# Shaping a minibinder against a VapC toxin

A glutamate juts from a target helix beside a patch of phenylalanines and leucines, offering a charged group at the edge of an oily surface. The target is a VapC family toxin from a type II toxin-antitoxin system in Pseudomonadota, and the binder is a helical protein of 90 residues.

Target sequence: MTVADHQPLERRSSVLVDSCVFIDAFDPCSPNHSDSLALLETLATRGVLVTMPAHGWFEVQCTLQRLRNEGKFVGPKIDEKQQCPLKLIHIDEKFIAKYAMADIPYIKAGDHIFLAVAKVNNVSLITSDGNMIKIAKAAGVSVFTPAEALLETRK

Starting binder: GMSAEELIEKLERVVEEISEKMGPWIKFVVNSTVVKRLEKLKKEKDKKKKKELAEELIKIIEKIMKSSETLTEELKEAIEELKEELKKLS

This is the structural model for those sequences.
């Protein structure tokens, strides 16, 4: 039995994407814009399901509102059902029961939630946040930057 | 050279081609950062402001197009021609 032969379908059919990846994709002035946008485009065209805890998507919406206030973004609200497969994970009592005991080193609660979901479900996390990458590796979570994830899609 | 009106028409065709040929996220970003700026450019009457808006818009389009693995040589050439024609406007 090899790792390649038994990679979870979640790693092949779904991936957890950090809010910063969307935010960078939506801001052409971001240093990570091109890789983040290219990654989201590739995931969508290949039908890979993008998952995110609901608070992360709320953060994306709040940041888009800031960009609108700065004149950098003038488009409508994102309708995730129209753009690509995006599944939001509800944060309720069932969520707490499932994820509260995940063995994650200290990190802010919003980032902790991403890592707990990734670890418990054994799915890869895509992020450009250096601190989240550091903690993900310490927790045994498979993690990629957008650039690294793009390379993985080309294998 | 190309007139300002001709340049804007070509820019519109480039934006339409990107929106029709690219996937959902590139299309969304173009619609969110480019299309309304293009409308503002079309309405601008001051020649210097019009050139400045066009330069900004082409720069944004170039950044977005770097995200595409399927960028055609035709689109690359169209963008370069727009940049050259814009330099000729005074």
């Amino acid at each position: 039995m090899t790792v390649a032969d038994h990679q979870p379908l979640e790693r092949r059919s779904s991936v957890l994407v950090d809010s910063c990846v969307f935010i960078d994709a939506f801001d052409p002035c971001s240093p990570n814009h091109s890789d983040s946008l290219a990654l989201l485009e590739t995931l969508a065209t290949r039908g890979v399901l993008v998952t995110m805890p609901a608070h992360g998507w709320f953060e994306v919406q709040c940041t888009l509102q800031r960009l609108r206030n700065e004149g950098k973004f003038v488009g409508p609200k994102i309708d995730e059902k129209q753009q690509c497969p995006l599944k939001l994970i509800h944060i309720d009592e069932k969520f707490i029961a499932k994820y509260a005991m995940a063995d994650i080193p200290y990190i802010k609660a919003g980032d902790h939630i991403f890592l707990a979901v990734a670890k418990v479900n054994n799915v890869s996390l895509i992020t450009s946040d250096g601190n989240m990458i550091k903690i993900a590796k310490a927790a045994g979570v498979s993690v990629f930057t957008p650039a690294e994830a793009l390379l993985e899609t080309r294998k | 050279g190309m007139s300002a009106e001709e340049l804007i028409e070509k820019l519109e065709r480039v934006v339409e081609e990107i929106s029709e040929k690219m996937g959902p996220w590139i299309k969304f970003v173009v619609n969110s950062t480019v299309v309304k700026r293009l409308e503002k450019l079309k309405k601008e009457k001051d020649k210097k402001k019009k050139k400045e808006l066009a330069e900004e818009l082409i720069k944004i389009i170039e950044k977005i197009m770097k995200s595409s693995e399927t960028l055609t040589e035709e689109l690359k050439e169209a963008i370069e021609e727009l940049k050259e024609e814009l330099k000729k406007l005074s």

All structures and binding outcomes here are computational estimates, and none has been measured. Each design makes replacements in the best binder so far, called the incumbent, and is compared with it.

## Design 1

What follows from changing tryptophan 25 to phenylalanine and valine 29 to alanine? Binder Trp25 lies against target Phe22, Phe26, Leu40, Ile78 and Cys84, while Val29 meets target Phe26 and Leu37.

The modelled interface deteriorates. Phe25 gains target Glu41, Ala44 and Pro85 but loses Phe26, Ile78 and Cys84, and Ala29 keeps valine's partners. Two smaller side chains probably fill the hydrophobic patch less completely.

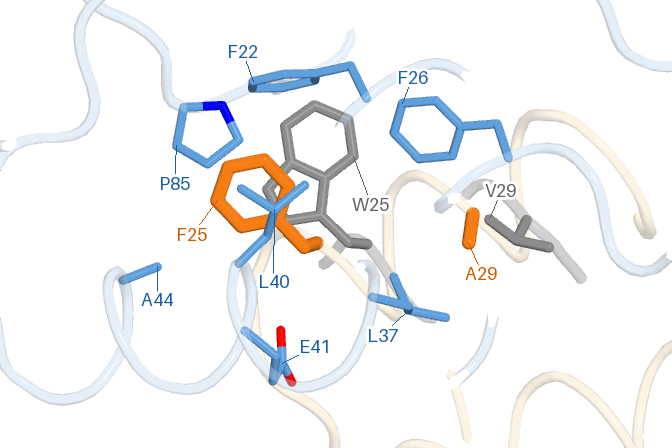
Tryptophan 25 to phenylalanine and valine 29 to alanine near target Phe22, Phe26 and Leu37, with old side chains gray, new ones orange and target residues blue. Only one of the repeated predictions is pictured each time, with dashes for its possible hydrogen bonds; the text counts only contacts that most of the models share.

## Design 2

What if tryptophan 25 to phenylalanine is paired with phenylalanine 28 to leucine? Next to Trp25 in its hydrophobic patch, binder Phe28 touches target Phe26, Phe73, Ile78 and Gln83.

Predicted binding is about the same, so the incumbent stays. Phe25 again loses target Phe26, and Leu28 keeps every partner except Phe73. Comparison with design 1 hints that either leucine offsets a loss or Ala29 was costly.

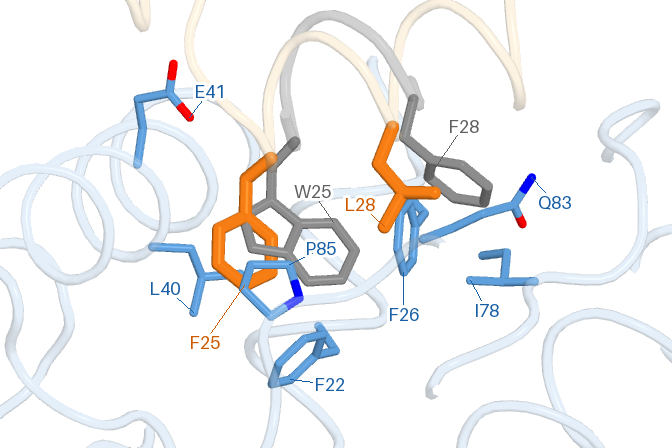
Tryptophan 25 to phenylalanine and phenylalanine 28 to leucine, with target Phe22, Phe26 and Ile78.

## Design 3

How does the binder fare with isoleucine 26 to leucine and serine 67 to isoleucine? Ile26 rests on target Leu37 and Glu41. Ser67 touches target Ser34, Leu37 and Ala38 and hydrogen-bonds to the Ser34 backbone.

It is predicted to bind more weakly. Leu26 keeps the same contacts, but Ile67 has no hydroxyl and loses Ser34 altogether. That spot may prefer a small polar residue, although leucine's different shape could also contribute.

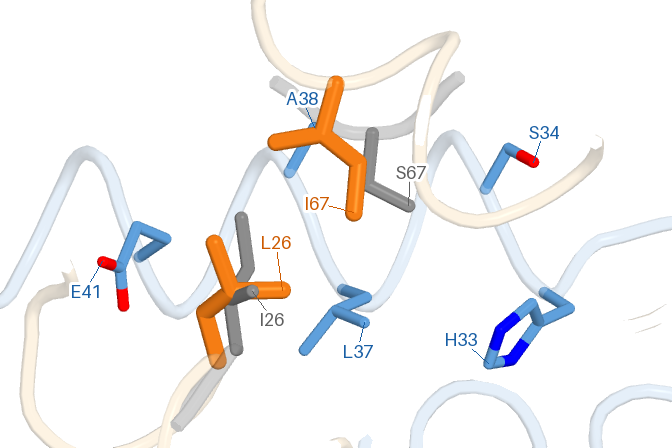
Serine 67 to isoleucine and isoleucine 26 to leucine, with target Ser34, Leu37, Ala38 and Glu41.

## Design 4

What comes of lysine 36 to arginine and glutamate 69 to leucine? Binder Lys36 touches target Val74, and Glu69 forms a salt bridge with target Arg154.

The modelled interface is essentially level with the incumbent's. Arg36 still meets Val74, while Leu69 only grazes target Thr42 and Arg154. The lost salt bridge seems to matter little, as is common for exposed charge pairs.

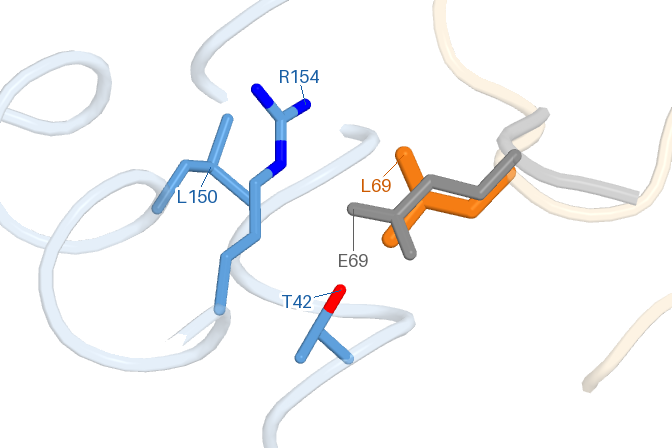
Glutamate 69 to leucine, with target Thr42, Leu150 and Arg154.

## Design 5

What is the effect of proline 24 to histidine and phenylalanine 28 to aspartate? Pro24, at the start of the binder's second helix, contacts target Ala44 and Gln83. Phe28 lies among target Phe26, Phe73, Ile78 and Gln83.

The modelled interface deteriorates sharply, and the binder cannot be placed reliably. Burying aspartate among hydrophobic groups is probably costly, and losing proline may unsettle the helix start, but there are no trustworthy contacts to check.

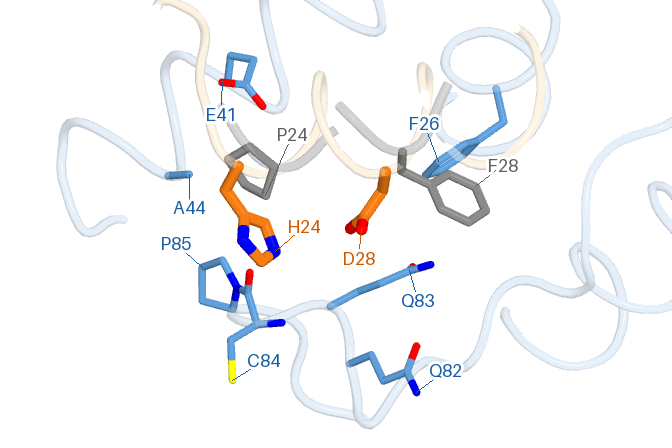
Proline 24 to histidine and phenylalanine 28 to aspartate, with target Phe26, Ala44 and Gln83.

## Design 6

Where do lysine 36 to asparagine and lysine 66 to leucine lead? Binder Lys36 contacts target Val74, and Lys66 just brushes target Ser34.

Predicted binding hardly moves, and the incumbent remains. Both new residues keep the old contacts, suggesting that neither positive charge is needed.

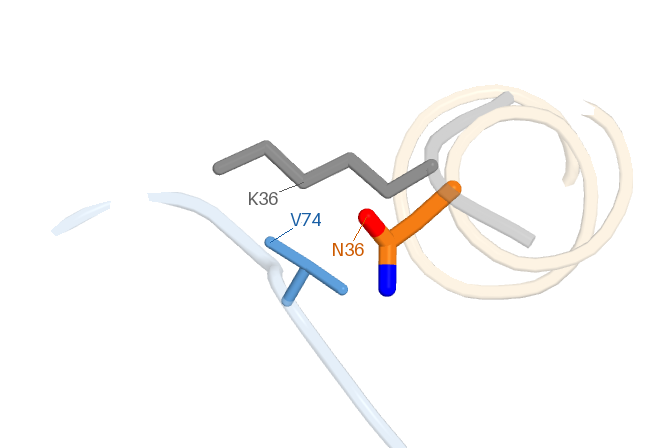
Lysine 36 to asparagine, with target Val74.

## Design 7

What happens with glycine 23 to asparagine and threonine 33 to tyrosine? The binder's Gly23 backbone hydrogen-bonds to target Glu41, and Thr33 sits against target Pro28.

This design is predicted to bind much more weakly. Asn23 bonds to Glu41, and Tyr33 adds target Phe26 and Phe73, including a bond to the Phe26 backbone. However, binder Trp25 loses its backbone bond to Glu41 and its contact with target Ile78, and Pro24 leaves target Ala44. The added bulk may push the helix out of its seat.

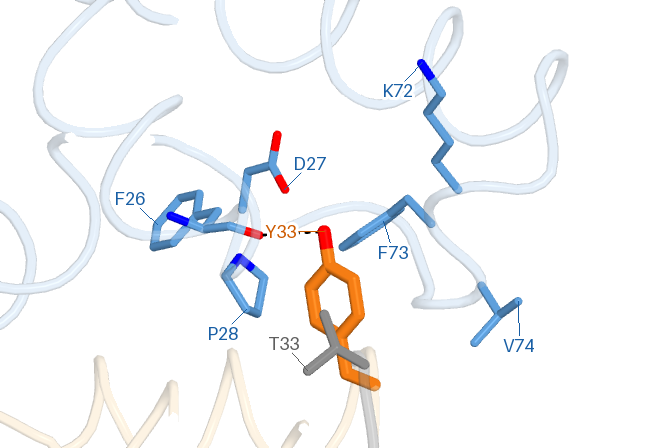
Threonine 33 to tyrosine, with target Phe26, Pro28 and Phe73.

## Design 8

How do lysine 63 to leucine and glutamate 69 to tryptophan play out? Binder Lys63 leans on target Pro28, and Glu69 pairs with target Arg154.

The modelled interface holds roughly steady, leaving the incumbent in place. Leu63 keeps Pro28, presumably substituting for lysine's hydrocarbon stem, and Trp69 skims Arg154. As in design 4, both the salt bridge and binder Ser67's bond to target Ser34 vanish at little apparent cost, so that bond alone is unlikely to explain design 3.

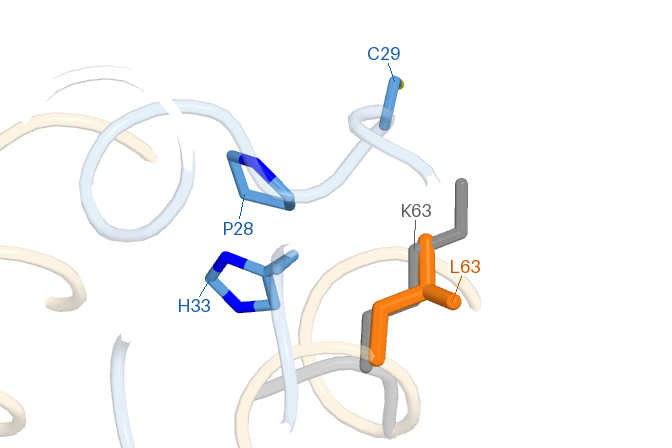
Lysine 63 to leucine, with target Pro28, Cys29 and His33.

## Design 9

What about proline 24 to histidine with isoleucine 64 to tyrosine? Binder Pro24 touches target Ala44 and Gln83, while Ile64 makes only glancing contact with target Pro28, His33 and Leu37.

Predicted binding is far weaker, with no dependable placement of the binder. Histidine is shared with design 5 and so falls under suspicion, though tyrosine could also crowd the interface or the binder's core.

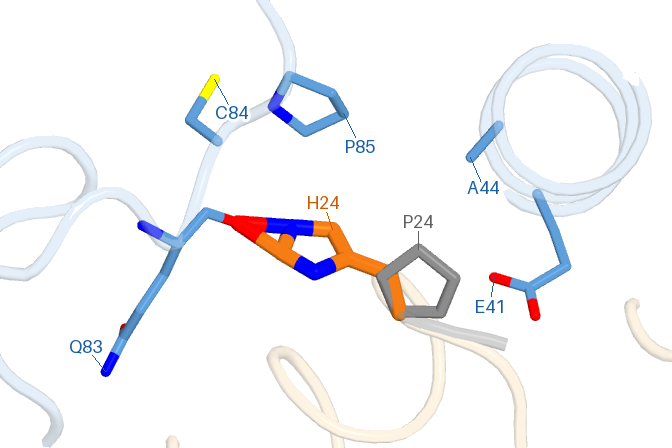
Proline 24 to histidine, with target Glu41, Ala44 and Gln83.

## Design 10

What results from methionine 22 to serine and lysine 36 to threonine? Binder Met22 scarcely reaches target Glu41, and Lys36 touches target Val74.

The modelled interface improves, and this design becomes the incumbent. Both positions keep their partners, and binder Lys63 gains a hydrogen bond to the target's Pro28 backbone. Compact, branched threonine may suit Val74 better than lysine, arginine or asparagine, but the contacts do not settle which replacement helps.

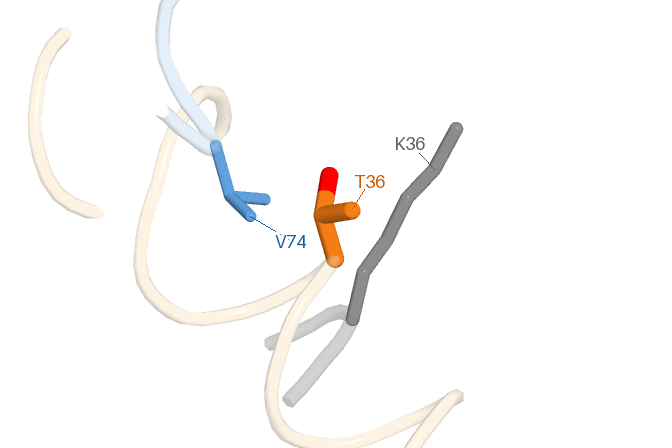
Lysine 36 to threonine, with target Val74.

## Design 11

How does the new incumbent respond to phenylalanine 28 to leucine and lysine 40 to glutamine? Here binder Phe28 touches only target Phe26, and Lys40 has no consistent partner.

It is predicted to bind more tightly, and both replacements carry forward. Leu28 reaches target Phe26, Ile78 and Cys84, while Gln40 grazes Val74. Binder Pro24 gains target Pro85, Trp25 gains Leu86, and Thr33 bonds to the Val74 backbone. Leucine may let the helix settle closer, a benefit that Phe25 could have masked in design 2.

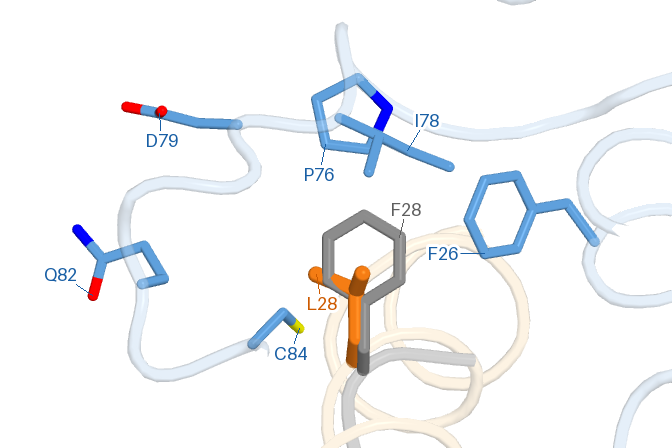
Phenylalanine 28 to leucine, with target Phe26, Ile78 and Cys84.

## Design 12

What do tryptophan 25 to phenylalanine and threonine 36 to lysine do here? Binder Trp25 now spans target Phe22, Phe26, Leu40, Cys84, Pro85 and Leu86, and Thr36 touches target Val74 and Gly75.

The modelled interface deteriorates. Phe25 loses Phe26 and Leu86, Lys36 loses Gly75, and binder Thr33 gives up its bond to Val74. The smaller ring misses target Phe26 every time, suggesting that tryptophan's reach matters, though lysine may share the cost.

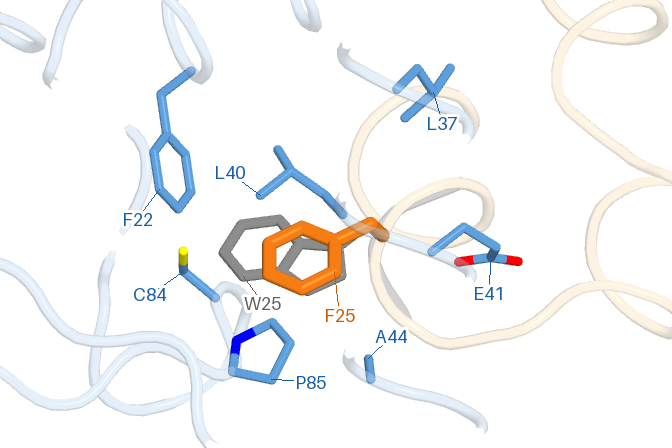
Tryptophan 25 to phenylalanine, with target Phe22, Leu40, Cys84 and Pro85.

## Design 13

What follows from isoleucine 64 to valine and threonine 72 to valine? Binder Ile64 rests against target Leu37, and Thr72 makes no lasting target contact.

The design is predicted to bind more tightly and takes over as incumbent. Val64 meets target Pro28 instead, and Val72 stays clear of the target. Binder Pro24, Thr33 and Ser67 gain contacts with target Cys84, Pro28 and Ser34 respectively, though Lys63 and Ser67 each lose a hydrogen bond. A smaller residue at 64 may allow a snugger fit, or Val72 may act through the binder's fold.

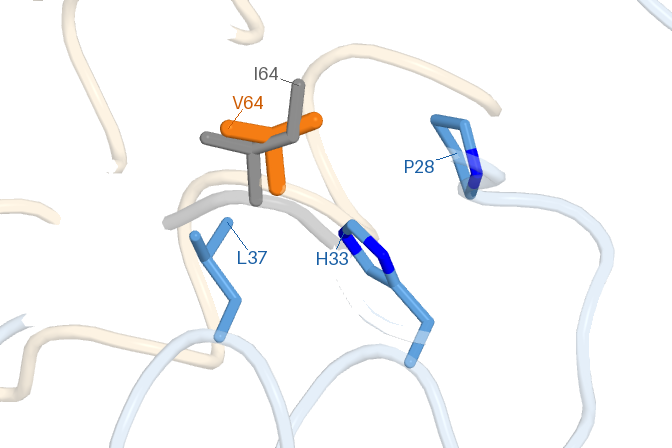
Isoleucine 64 to valine, with target Pro28, His33 and Leu37.

## Design 14

What happens with proline 24 to glycine and valine 29 to arginine? Binder Pro24 lies against target Ala44, Cys84 and Pro85, and Val29 against target Phe26 and Leu37.

The modelled interface deteriorates severely, and no credible binding position emerges. Glycine removes proline's rigidity and contact surface, while arginine brings a long, charged chain to a hydrophobic spot. Either could be responsible.

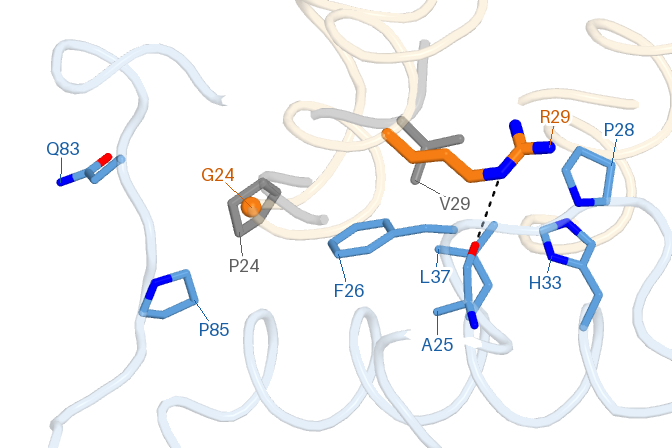
Valine 29 to arginine and proline 24 to glycine, with target Phe26, Leu37 and Pro85.

## Design 15

How do proline 24 to methionine and leucine 28 to methionine compare with the incumbent? Binder Pro24 contacts target Ala44, Cys84 and Pro85, and Leu28 contacts target Phe26, Ile78 and Cys84.

Binding is predicted to be weaker. Met24 keeps proline's partners, but Met28 loses Cys84, binder Trp25 loses target Leu86, and Thr33 loses its bond to target Val74. Flexible methionines may preserve the hydrophobic character without holding the same shape.

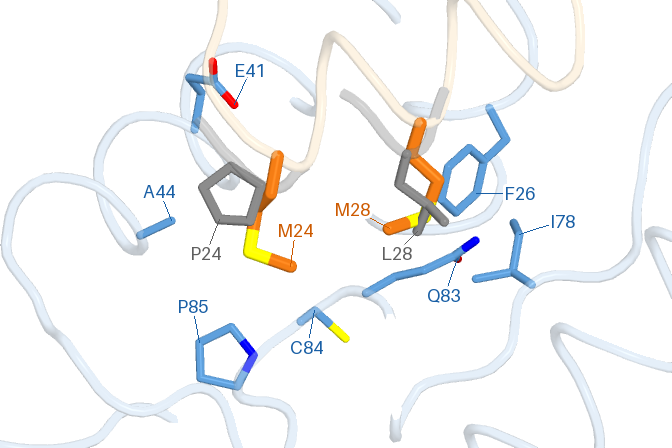
Proline 24 to methionine and leucine 28 to methionine, with target Phe26, Ala44, Ile78 and Cys84.

## What this target wants

Design 13 is the best overall, with a confidently modelled interface and much tighter predicted binding than the start. It carries Ser22, Leu28, Thr36, Gln40, Val64 and Val72.

Final binder: GMSAEELIEKLERVVEEISEKSGPWIKLVVNSTVVTRLEQLKKEKDKKKKKELAEELIKIIEKVMKSSETLVEELKEAIEELKEELKKLS

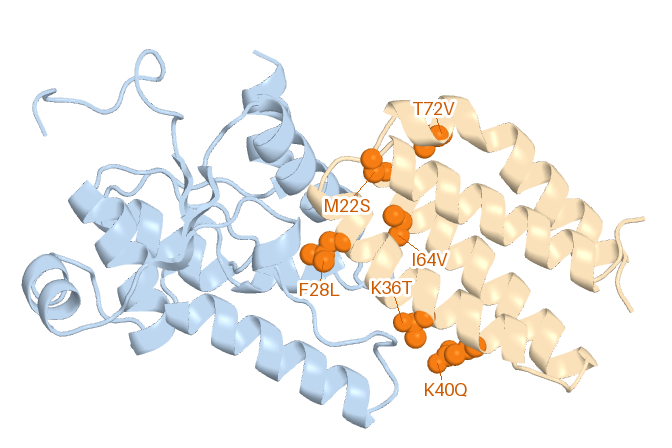
The final complex, with the target pale blue, the binder pale orange and side chains that differ from the start as orange spheres.

The predictions favor a binder whose second helix carries the interface. The backbones of Gly23, Trp25 and Ile26 hydrogen-bond to target Glu41, a natural partner for the free amide groups at a helix start. Rigid Pro24 meets target Ala44, Cys84 and Pro85, the large Trp25 ring fills the patch around target Phe22, Phe26 and Leu40, and aliphatic Leu28 and Val29 flank that same Phe26.

Farther along, the models favor compact side chains: Thr33 and Thr36 at the target's Val74 loop, Val64 by its Pro28, and Ser67 by its Ser34. Binder positions 63, 66 and 69 appear more tolerant.

Because replacements came in pairs, individual effects remain inferences. With that limit, the predictions argue against replacing Pro24, shrinking Trp25, putting charge at 28 or 29, or adding bulk at 23, 33, 64 or 67.